# Mutational analysis of an antibody Fv designed against a Planktomarina DUF6477 protein

The starting design is an antibody Fv that sits against a mostly helical surface of a DUF6477 family protein from Planktomarina, chiefly through its heavy chain. All structures and binding effects described here are computed, and none has been measured.

Target, possibly one domain of the full protein: MRHIELRLNTLKRPKLMLEAARNGLASYDPSRHLPGLLGGSLHRSKTGQLDCLLDIEETYNRLRKEKRAEYSPARHIRYLIAILAEYSSLKKT

Starting Fv: VH: QVQLVQSGAEVKKPGASVKVSCKASGYLFLISDISWVRQAPGQGLEWMGWIDPLYGKTSYNQKLQGRVTMTTDTSTSTAYMELRSLRSDDTAVYYCARETHDLGDAYEYWGQGTLVTVSS VL: DIVMTQSPDSLAVSLGERATINCKSSQSLYSSSRGRNYLTWYQQKPGQPPKLLIYWASTRASGVPDRFSGSGSGTDFTLTISSLQAEDVAVYYCQSTRSSAYTFGQGTKLEIK

Computed backbone of the complex, before any changes:
Amino acid sequence: MRHIELRLNTLKRPKLMLEAARNGLASYDPSRHLPGLLGGSLHRSKTGQLDCLLDIEETYNRLRKEKRAEYSPARHIRYLIAILAEYSSLKKT
Amino acid sequence: QVQLVQSGAEVKKPGASVKVSCKASGYLFLISDISWVRQAPGQGLEWMGWIDPLYGKTSYNQKLQGRVTMTTDTSTSTAYMELRSLRSDDTAVYYCARETHDLGDAYEYWGQGTLVTVSS
Amino acid sequence: DIVMTQSPDSLAVSLGERATINCKSSQSLYSSSRGRNYLTWYQQKPGQPPKLLIYWASTRASGVPDRFSGSGSGTDFTLTISSLQAEDVAVYYCQSTRSSAYTFGQGTKLEIK
């Protein structure tokens, strides 16, 4: 938990992107969406799942900053949505 | 470096409303709840409520429910507390504080405080 | 709502002596899922915001001197200052965050005798 919180608190992303992620929470369903985002990592602990999501999101952020052609803003935002939702869920347990 | 910077002191008349702002920086605004705490002159700390900026969920002190509204603006990383139908015993310093989940929702970081004076 | 009651309301202690402040809750602050108590101690000096001292009943916050310690579980908690220093003159508050409505104790004023 402390490790995840530290990673999240160093997360620096454009405010419009974070707003888009926050707005996407209403449509987020972990049972439907999380398998596609995590793949094989779906069987890990909640903390392990969050570490995986953060690793993948970090890759998307690097692609964004480097202006790479393969960068997908929609996929990046989906990972941010999942990270915010799953962390909030972990806090409530 | 986590920082919470509040709006300036206010003087209000009974029956008016006040809205205090708390601008957060140095952390991801969406992942930590913000509490509001007030302290009347010479008195103890009184918890007013908290807001979850991710979902907008709130919890209010029942003694203040009906008069208090807490909101956030995620585009500016700012929390707001509005207190309506002010009375003289609402004169206090109003603080915002960031909750840290791993510390048991303790307040590691506080705003500098905002003096609200309610007088005729 | 959980009621938090501190004792004493004020305390005068000689420099270098032990100061003890008690906090009692109307309901248990223990969480079986966390294995911890949702009890926090703050120090407040005049004109300043409160400062976090102890969280989870017994864990010192970063930068807090070793002379501060917290103990207790369930409904009975204690803040101890093992050797009082001049800069420890302040008001001390306990707080419950065990439920969705948080509650402070009324405070304990600590002075030099």
């Amino acid at each position: 938990m402390r490790h995840i919180e530290l990673r999240l608190n160093t997360l620096k992303r454009p405010k419009l992107m974070l707003e888009a992620a926050r707005n996407g929470l209403a449509s987020y369903d972990p049972s439907r969406h999380l398998p596609g985002l995590l793949g094989g990592s779906l069987h890990r602990s909640k903390t392990g799942q969050l570490d995986c999501l953060l690793d993948i999101e970090e890759t998307y952020n690097r692609l964004r900053k480097e202006k790479r052609a393969e960068y997908s803003p929609a996929r990046h935002i989906r990972y941010l949505i999942a990270i915010l939702a799953e962390y909030s869920s972990l806090k409530k347990t | 470096q986590v920082q919470l910077v509040q709006s300036g002191a206010e003087v209000k008349k009974p029956g008016a409303s006040v809205k205090v702002s708390c601008k957060a920086s140095g952390y991801l605004f969406l992942i930590s709840d913000i509490s509001w705490v007030r302290q009347a002159p010479g008195q103890g700390l009184e918890w007013m409520g908290w807001i979850d900026p991710l979902y907008g969920k709130t919890s209010y002190n029942q003694k203040l429910q009906g008069r208090v509204t807490m909101t956030t603006d995620t585009s500016t990383s700012t929390a707001y507390m509005e207190l309506r139908s002010l009375r003289s015993d609402d004169t206090a310093v109003y603080y915002c504080a960031r909750e840290t989940h791993d510390l048991g929702d303790a307040y590691e970081y506080w705003g500098q405080g905002t003096l609200v004076t309610v007088s005729s | 709502d959980i009621v938090m009651t501190q004792s004493p309301d004020s305390l005068a202690v000689s420099l270098g002596e032990r100061a003890t402040i008690n906090c009692k809750s109307s309901q248990s602050l223990y969480s079986s899922s966390r294995g911890r108590n949702y009890l926090t101690w703050y120090q407040q000096k005049p004109g300043q915001p409160p400062k976090l001292l102890i969280y989870w009943a017994s864990t010192r916050a970063s930068g807090v001197p070793d002379r501060f310690s917290g103990s207790g579980s369930g409904t009975d908690f204690t803040l101890t200052i093992s050797s009082l220093q001049a800069e420890d003159v302040a008001v001390y508050y306990c707080q419950s965050t065990r439920s969705s409505a948080y509650t402070f104790g009324q405070g304990t004023k600590l002075e030099i005798k």

Numbering is sequential along each chain. Antibody residues are labelled heavy or light, and unlabelled residues belong to the target.

In CDR-H1, heavy L28 rests against L8 and L18, and heavy L30 against R22 and L84. Heavy I31 meets L8 and Y87 and makes a backbone hydrogen bond to K91. In CDR-H2, the backbones of heavy P53 and heavy L54 hydrogen-bond to R22. Heavy L54 also covers L25 and L84, while heavy Y55 leans on L25. From the framework, heavy T74 touches R22 and heavy S77 hydrogen-bonds to K15.

In CDR-H3, heavy H101 contacts M1 and K91, and heavy D102 lies against R2, near the similarly charged E5. Light R34 hydrogen-bonds to the backbone of K91 and T93. Each round mutates the best design so far, called the template.

## 1. Heavy G56V + R98L

Heavy G56V + R98L gives a large predicted loss of affinity. In the template, heavy G56 grazes R22, and heavy R98 is marginally in contact with E5 and N9. The variant cannot be placed reliably on the target. Valine may strain a turn suited to glycine, or losing arginine may unsettle the base of CDR-H3.

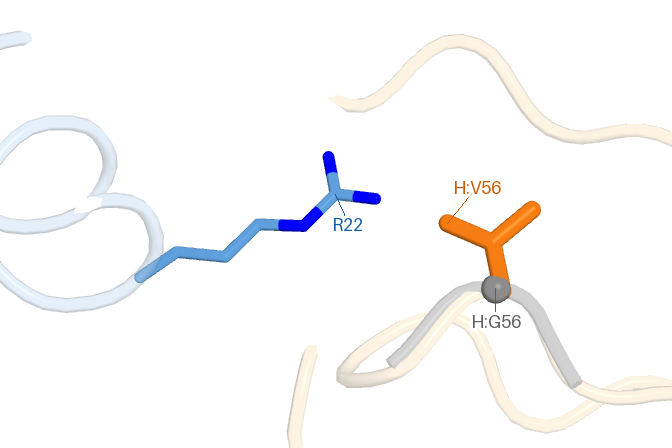
Heavy G56V beside target R22, with the old residue in gray, the new one in orange and the target in blue. The close-ups each come from a single predicted structure, whose polar contacts are dashed; the description keeps to bonds found in a majority of the models.

## 2. Heavy D102E

Heavy D102E leaves predicted affinity essentially unchanged, and the template is retained. The longer side chain keeps R2 and reaches M1 and E5, and a backbone hydrogen bond to E5 appears. However, its negative charge remains near E5, and heavy L30 loses contact with L84, which may offset the additions.

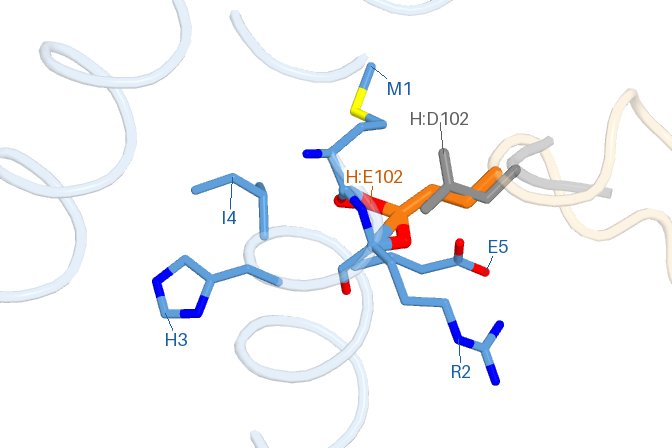
Heavy D102E with target M1, R2 and E5.

## 3. Heavy S32R + P53D + Y55E + D102S

With heavy S32R + P53D + Y55E + D102S, predicted affinity falls sharply. No dependable binding mode emerges. Heavy S32 has no stable contact in the template, whereas the other positions engage R22, L25 and R2. Glutamate is plausibly a poor replacement for a ring beside nonpolar L25, but the four effects cannot be separated.

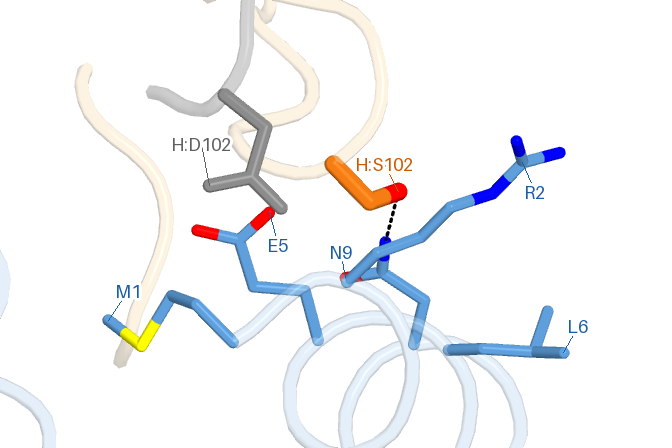
Heavy D102S with target M1, R2 and E5.

## 4. Heavy L54F

Heavy L54F is predicted to destabilize the complex severely. The original leucine fits against L25 and L84 while its backbone holds R22, and the variant's placement is uncertain. Since phenylalanine is also hydrophobic, the result suggests that this site selects for size and shape.

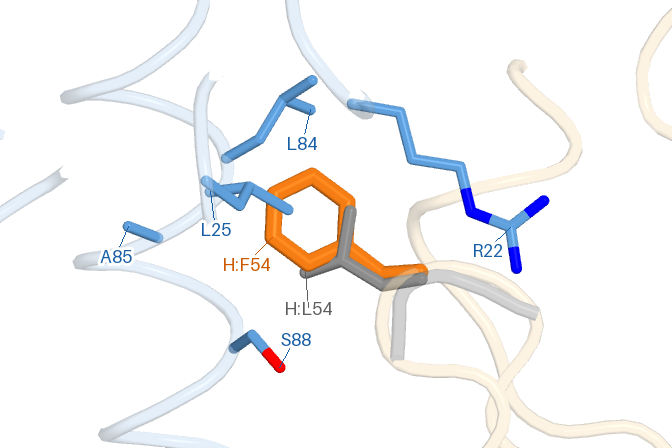
Heavy L54F among target R22, L25 and L84.

## 5. Heavy Y55L + L103K

Predicted affinity decreases with heavy Y55L + L103K. The first mutation removes the ring lying against L25, and the second puts a charge at a position with no lasting target contact. The new contacts are unresolved, and either mutation could be responsible.

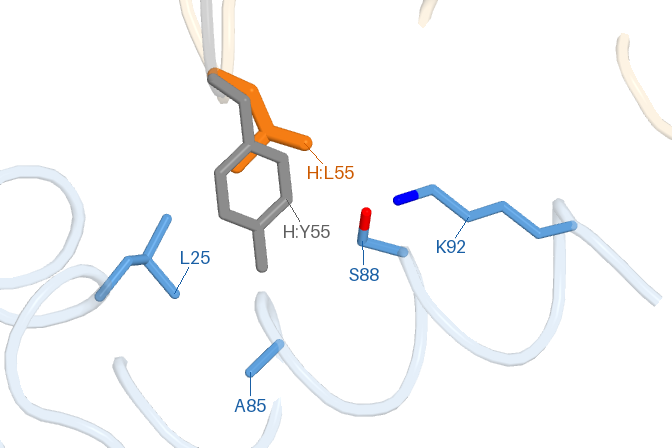
Heavy Y55L near target L25, A85, S88 and K92.

## 6. Heavy L30I + L103P

Heavy L30I + L103P is predicted to diminish binding greatly. Isoleucine branches closer to the backbone than leucine, which may alter the fit against R22 and L84. Proline restricts the backbone and could reshape CDR-H3 without touching the target. Lacking a reliable model of the complex, both explanations remain tentative.

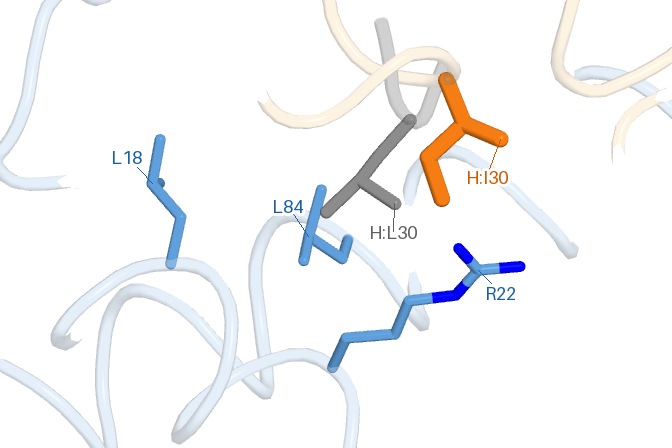
Heavy L30I with target L18, R22 and L84.

## 7. Heavy D33Y + L54I + L103N + light R34F

Combining heavy D33Y + L54I + L103N + light R34F produces a large predicted loss. The variant has no well-defined orientation. Phenylalanine cannot reproduce the side-chain hydrogen bonds of light R34 to K91 and T93. Reshaping heavy 54, or adding bulk at heavy 33 close to K91, may also contribute.

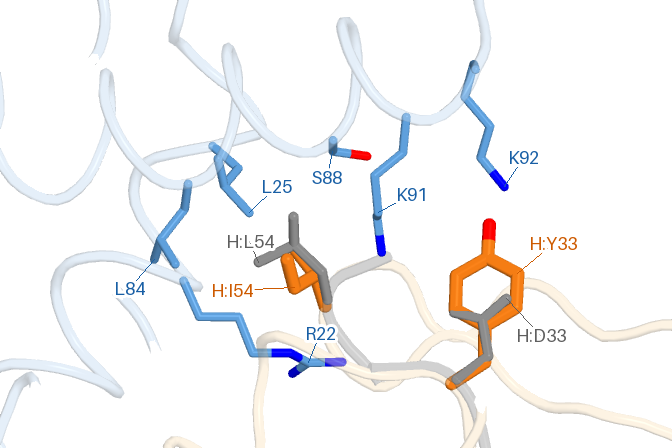
Heavy L54I and heavy D33Y, overlaid on the template's pose, with target R22, L25, L84 and K91.

## 8. Heavy Y27R

On introducing heavy Y27R, predicted affinity falls steeply. The tyrosine only brushes N9 and the variant cannot be positioned with confidence, so direct contacts do not explain the result. The ring may instead support the conformation of CDR-H1.

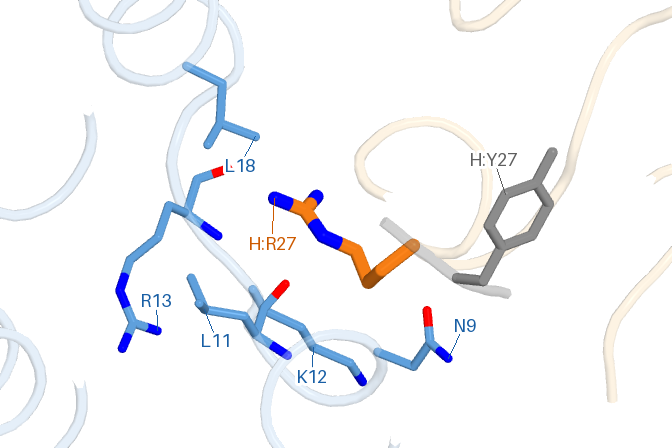
Heavy Y27R, overlaid on the template's pose, near target N9, K12 and R13.

## 9. Heavy D33N + D102E + L103E + light R36K

Heavy D33N + D102E + L103E + light R36K is predicted to destabilize the complex. Heavy D102E alone is neutral in round 2, which points to the other mutations or their combination. Those positions have little or no target contact in the template and the new interface is undetermined, leaving the cause open.

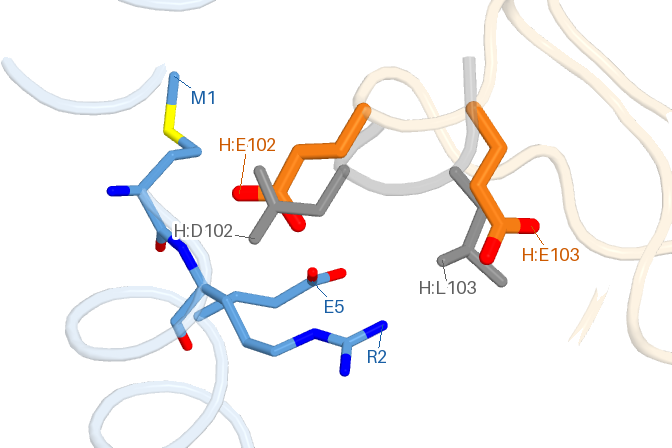
Heavy D102E and heavy L103E with target M1, R2 and E5.

## 10. Heavy Y27E + I31L + T100Y + D102E

Heavy Y27E + I31L + T100Y + D102E brings a steep predicted loss. No trustworthy arrangement is obtained. As in round 8, the heavy 27 ring is removed. In addition, leucine at heavy 31 may fit L8 and Y87 less well, and tyrosine at heavy 100 may crowd the region beside E5.

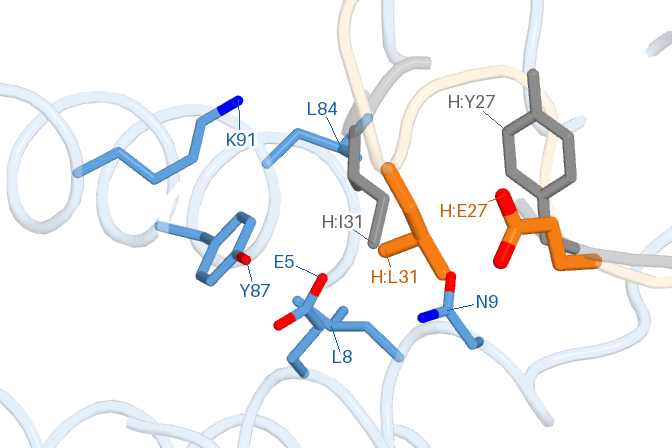
Heavy I31L and heavy Y27E, overlaid on the template's pose, with target L8, N9, Y87 and K91.

## 11. Heavy L54Y + D102M

With heavy L54Y + D102M, predicted affinity decreases greatly, and the starting design remains the template. Methionine removes the charge near E5, but tyrosine again puts a ring where leucine meets L25 and L84. Although the variant's contacts are unknown, round 4 makes the ring the likelier cause.

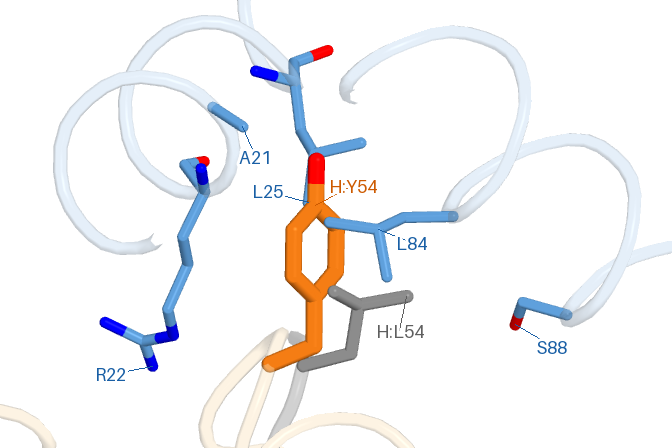
Heavy L54Y, overlaid on the template's pose, among target R22, L25 and L84.

## 12. Heavy L30Y + light S31K

With heavy L30Y + light S31K, predicted affinity rises, and this variant becomes the template. Heavy Y30 keeps R22, exchanges L84 for L18 and hydrogen-bonds to E19, as suits a ring with a polar tip. Light K31 just reaches T93, whereas the serine has no consistent contact. The bond from heavy S77 to K15 is lost. The tyrosine makes the more visible difference, but neither mutation is tested alone.

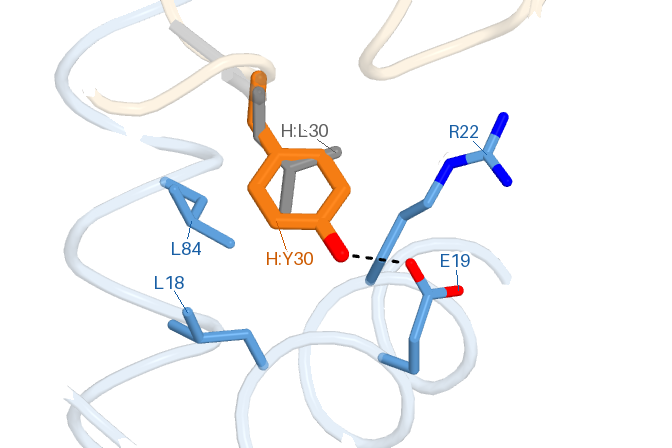
Heavy L30Y with target L18, E19, R22 and L84.

## 13. Heavy Y30L + D102I + D105N + light R34K

Heavy Y30L + D102I + D105N + light R34K is predicted to boost binding, and all four mutations are carried forward. Heavy I102 gives up the aspartate's hydrogen bond to the R2 backbone, but lies against M1, R2 and E5 without the like-charge pairing. Relief of that repulsion may help, although this round does not isolate it.

The restored heavy L30 regains L84 in place of L18 and E19. Light K34 contacts T93 and hydrogen-bonds to its backbone, where the template's arginine only skims M1 and T93. Heavy 105 has no persistent target contact before or after. Elsewhere, heavy S77 recovers its bond to K15, and heavy R98 forms one to N9.

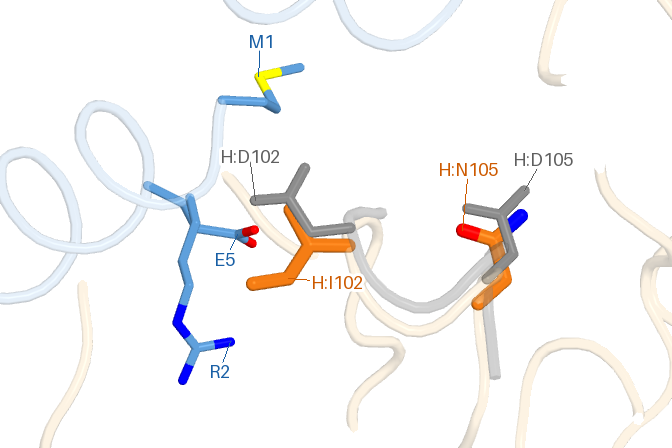
Heavy D102I and heavy D105N with target M1, R2 and E5.

## 14. Heavy D52E

Heavy D52E yields a predicted gain and is adopted into the template. The aspartate has no regular partner on the target, whereas glutamate forms a salt bridge with K92. One extra methylene probably brings the same charge within reach of the lysine. The improvement comes despite light K34 losing both its hydrogen bond and its packing with T93.

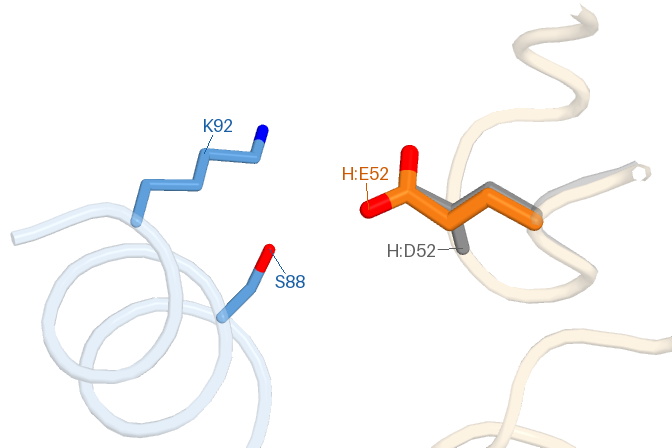
Heavy D52E with target S88 and K92.

## 15. Heavy Y55F

Heavy Y55F is predicted to diminish binding, so the template keeps its tyrosine. Both rings rest against L25, and the contacts do not account for the difference. The hydroxyl may favor the local loop shape or its solvation.

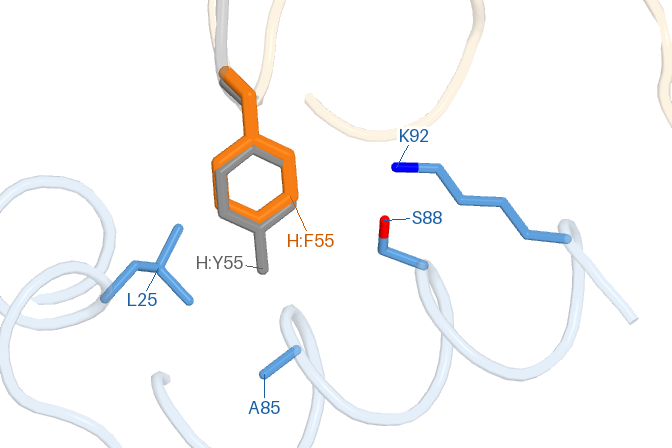
Heavy Y55F near target L25, A85, S88 and K92.

## The final design and what the target favors

The best design is the round 14 variant, carrying heavy D52E + D102I + D105N and light S31K + R34K. It shows a large predicted gain over the start, with a confidently modelled interface.

Final Fv: VH: QVQLVQSGAEVKKPGASVKVSCKASGYLFLISDISWVRQAPGQGLEWMGWIEPLYGKTSYNQKLQGRVTMTTDTSTSTAYMELRSLRSDDTAVYYCARETHILGNAYEYWGQGTLVTVSS VL: DIVMTQSPDSLAVSLGERATINCKSSQSLYKSSKGRNYLTWYQQKPGQPPKLLIYWASTRASGVPDRFSGSGSGTDFTLTISSLQAEDVAVYYCQSTRSSAYTFGQGTKLEIK

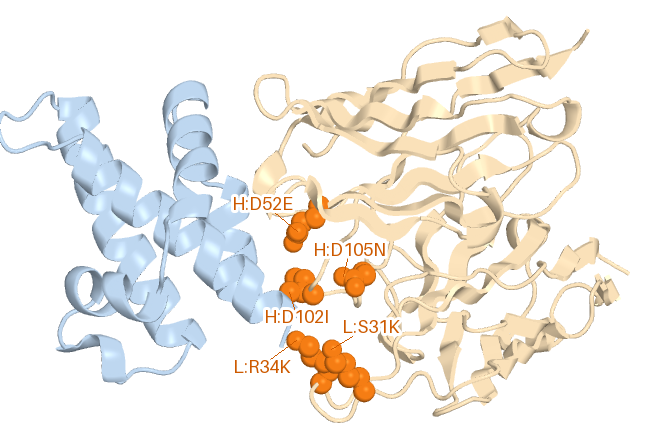
The final complex, with the target in pale blue, the binder in pale orange and side chains that differ from the start as orange spheres.

The predictions favor a hydrophobic core supplied by the heavy chain. Heavy L28 and heavy I31 cover L8, L18 and Y87, while heavy L54 and heavy Y55 cover L25 and L84. R22 is held by the CDR-H2 backbone and flanked by heavy 30, where both leucine and tyrosine occur in improved designs.

Around this core, they favor an acid at heavy 52 long enough to reach K92, and heavy H101 stays against M1 and K91. An uncharged, aliphatic residue at heavy 102 appears to suit M1, R2 and E5, though the evidence comes from combined mutations. Heavy R98 hydrogen-bonds to N9, and framework residues heavy T74 and heavy S75 to E19.

The clearest changes to avoid, according to the predictions, are an aromatic ring at heavy 54, a charged replacement for heavy Y27 and removal of the heavy Y55 hydroxyl.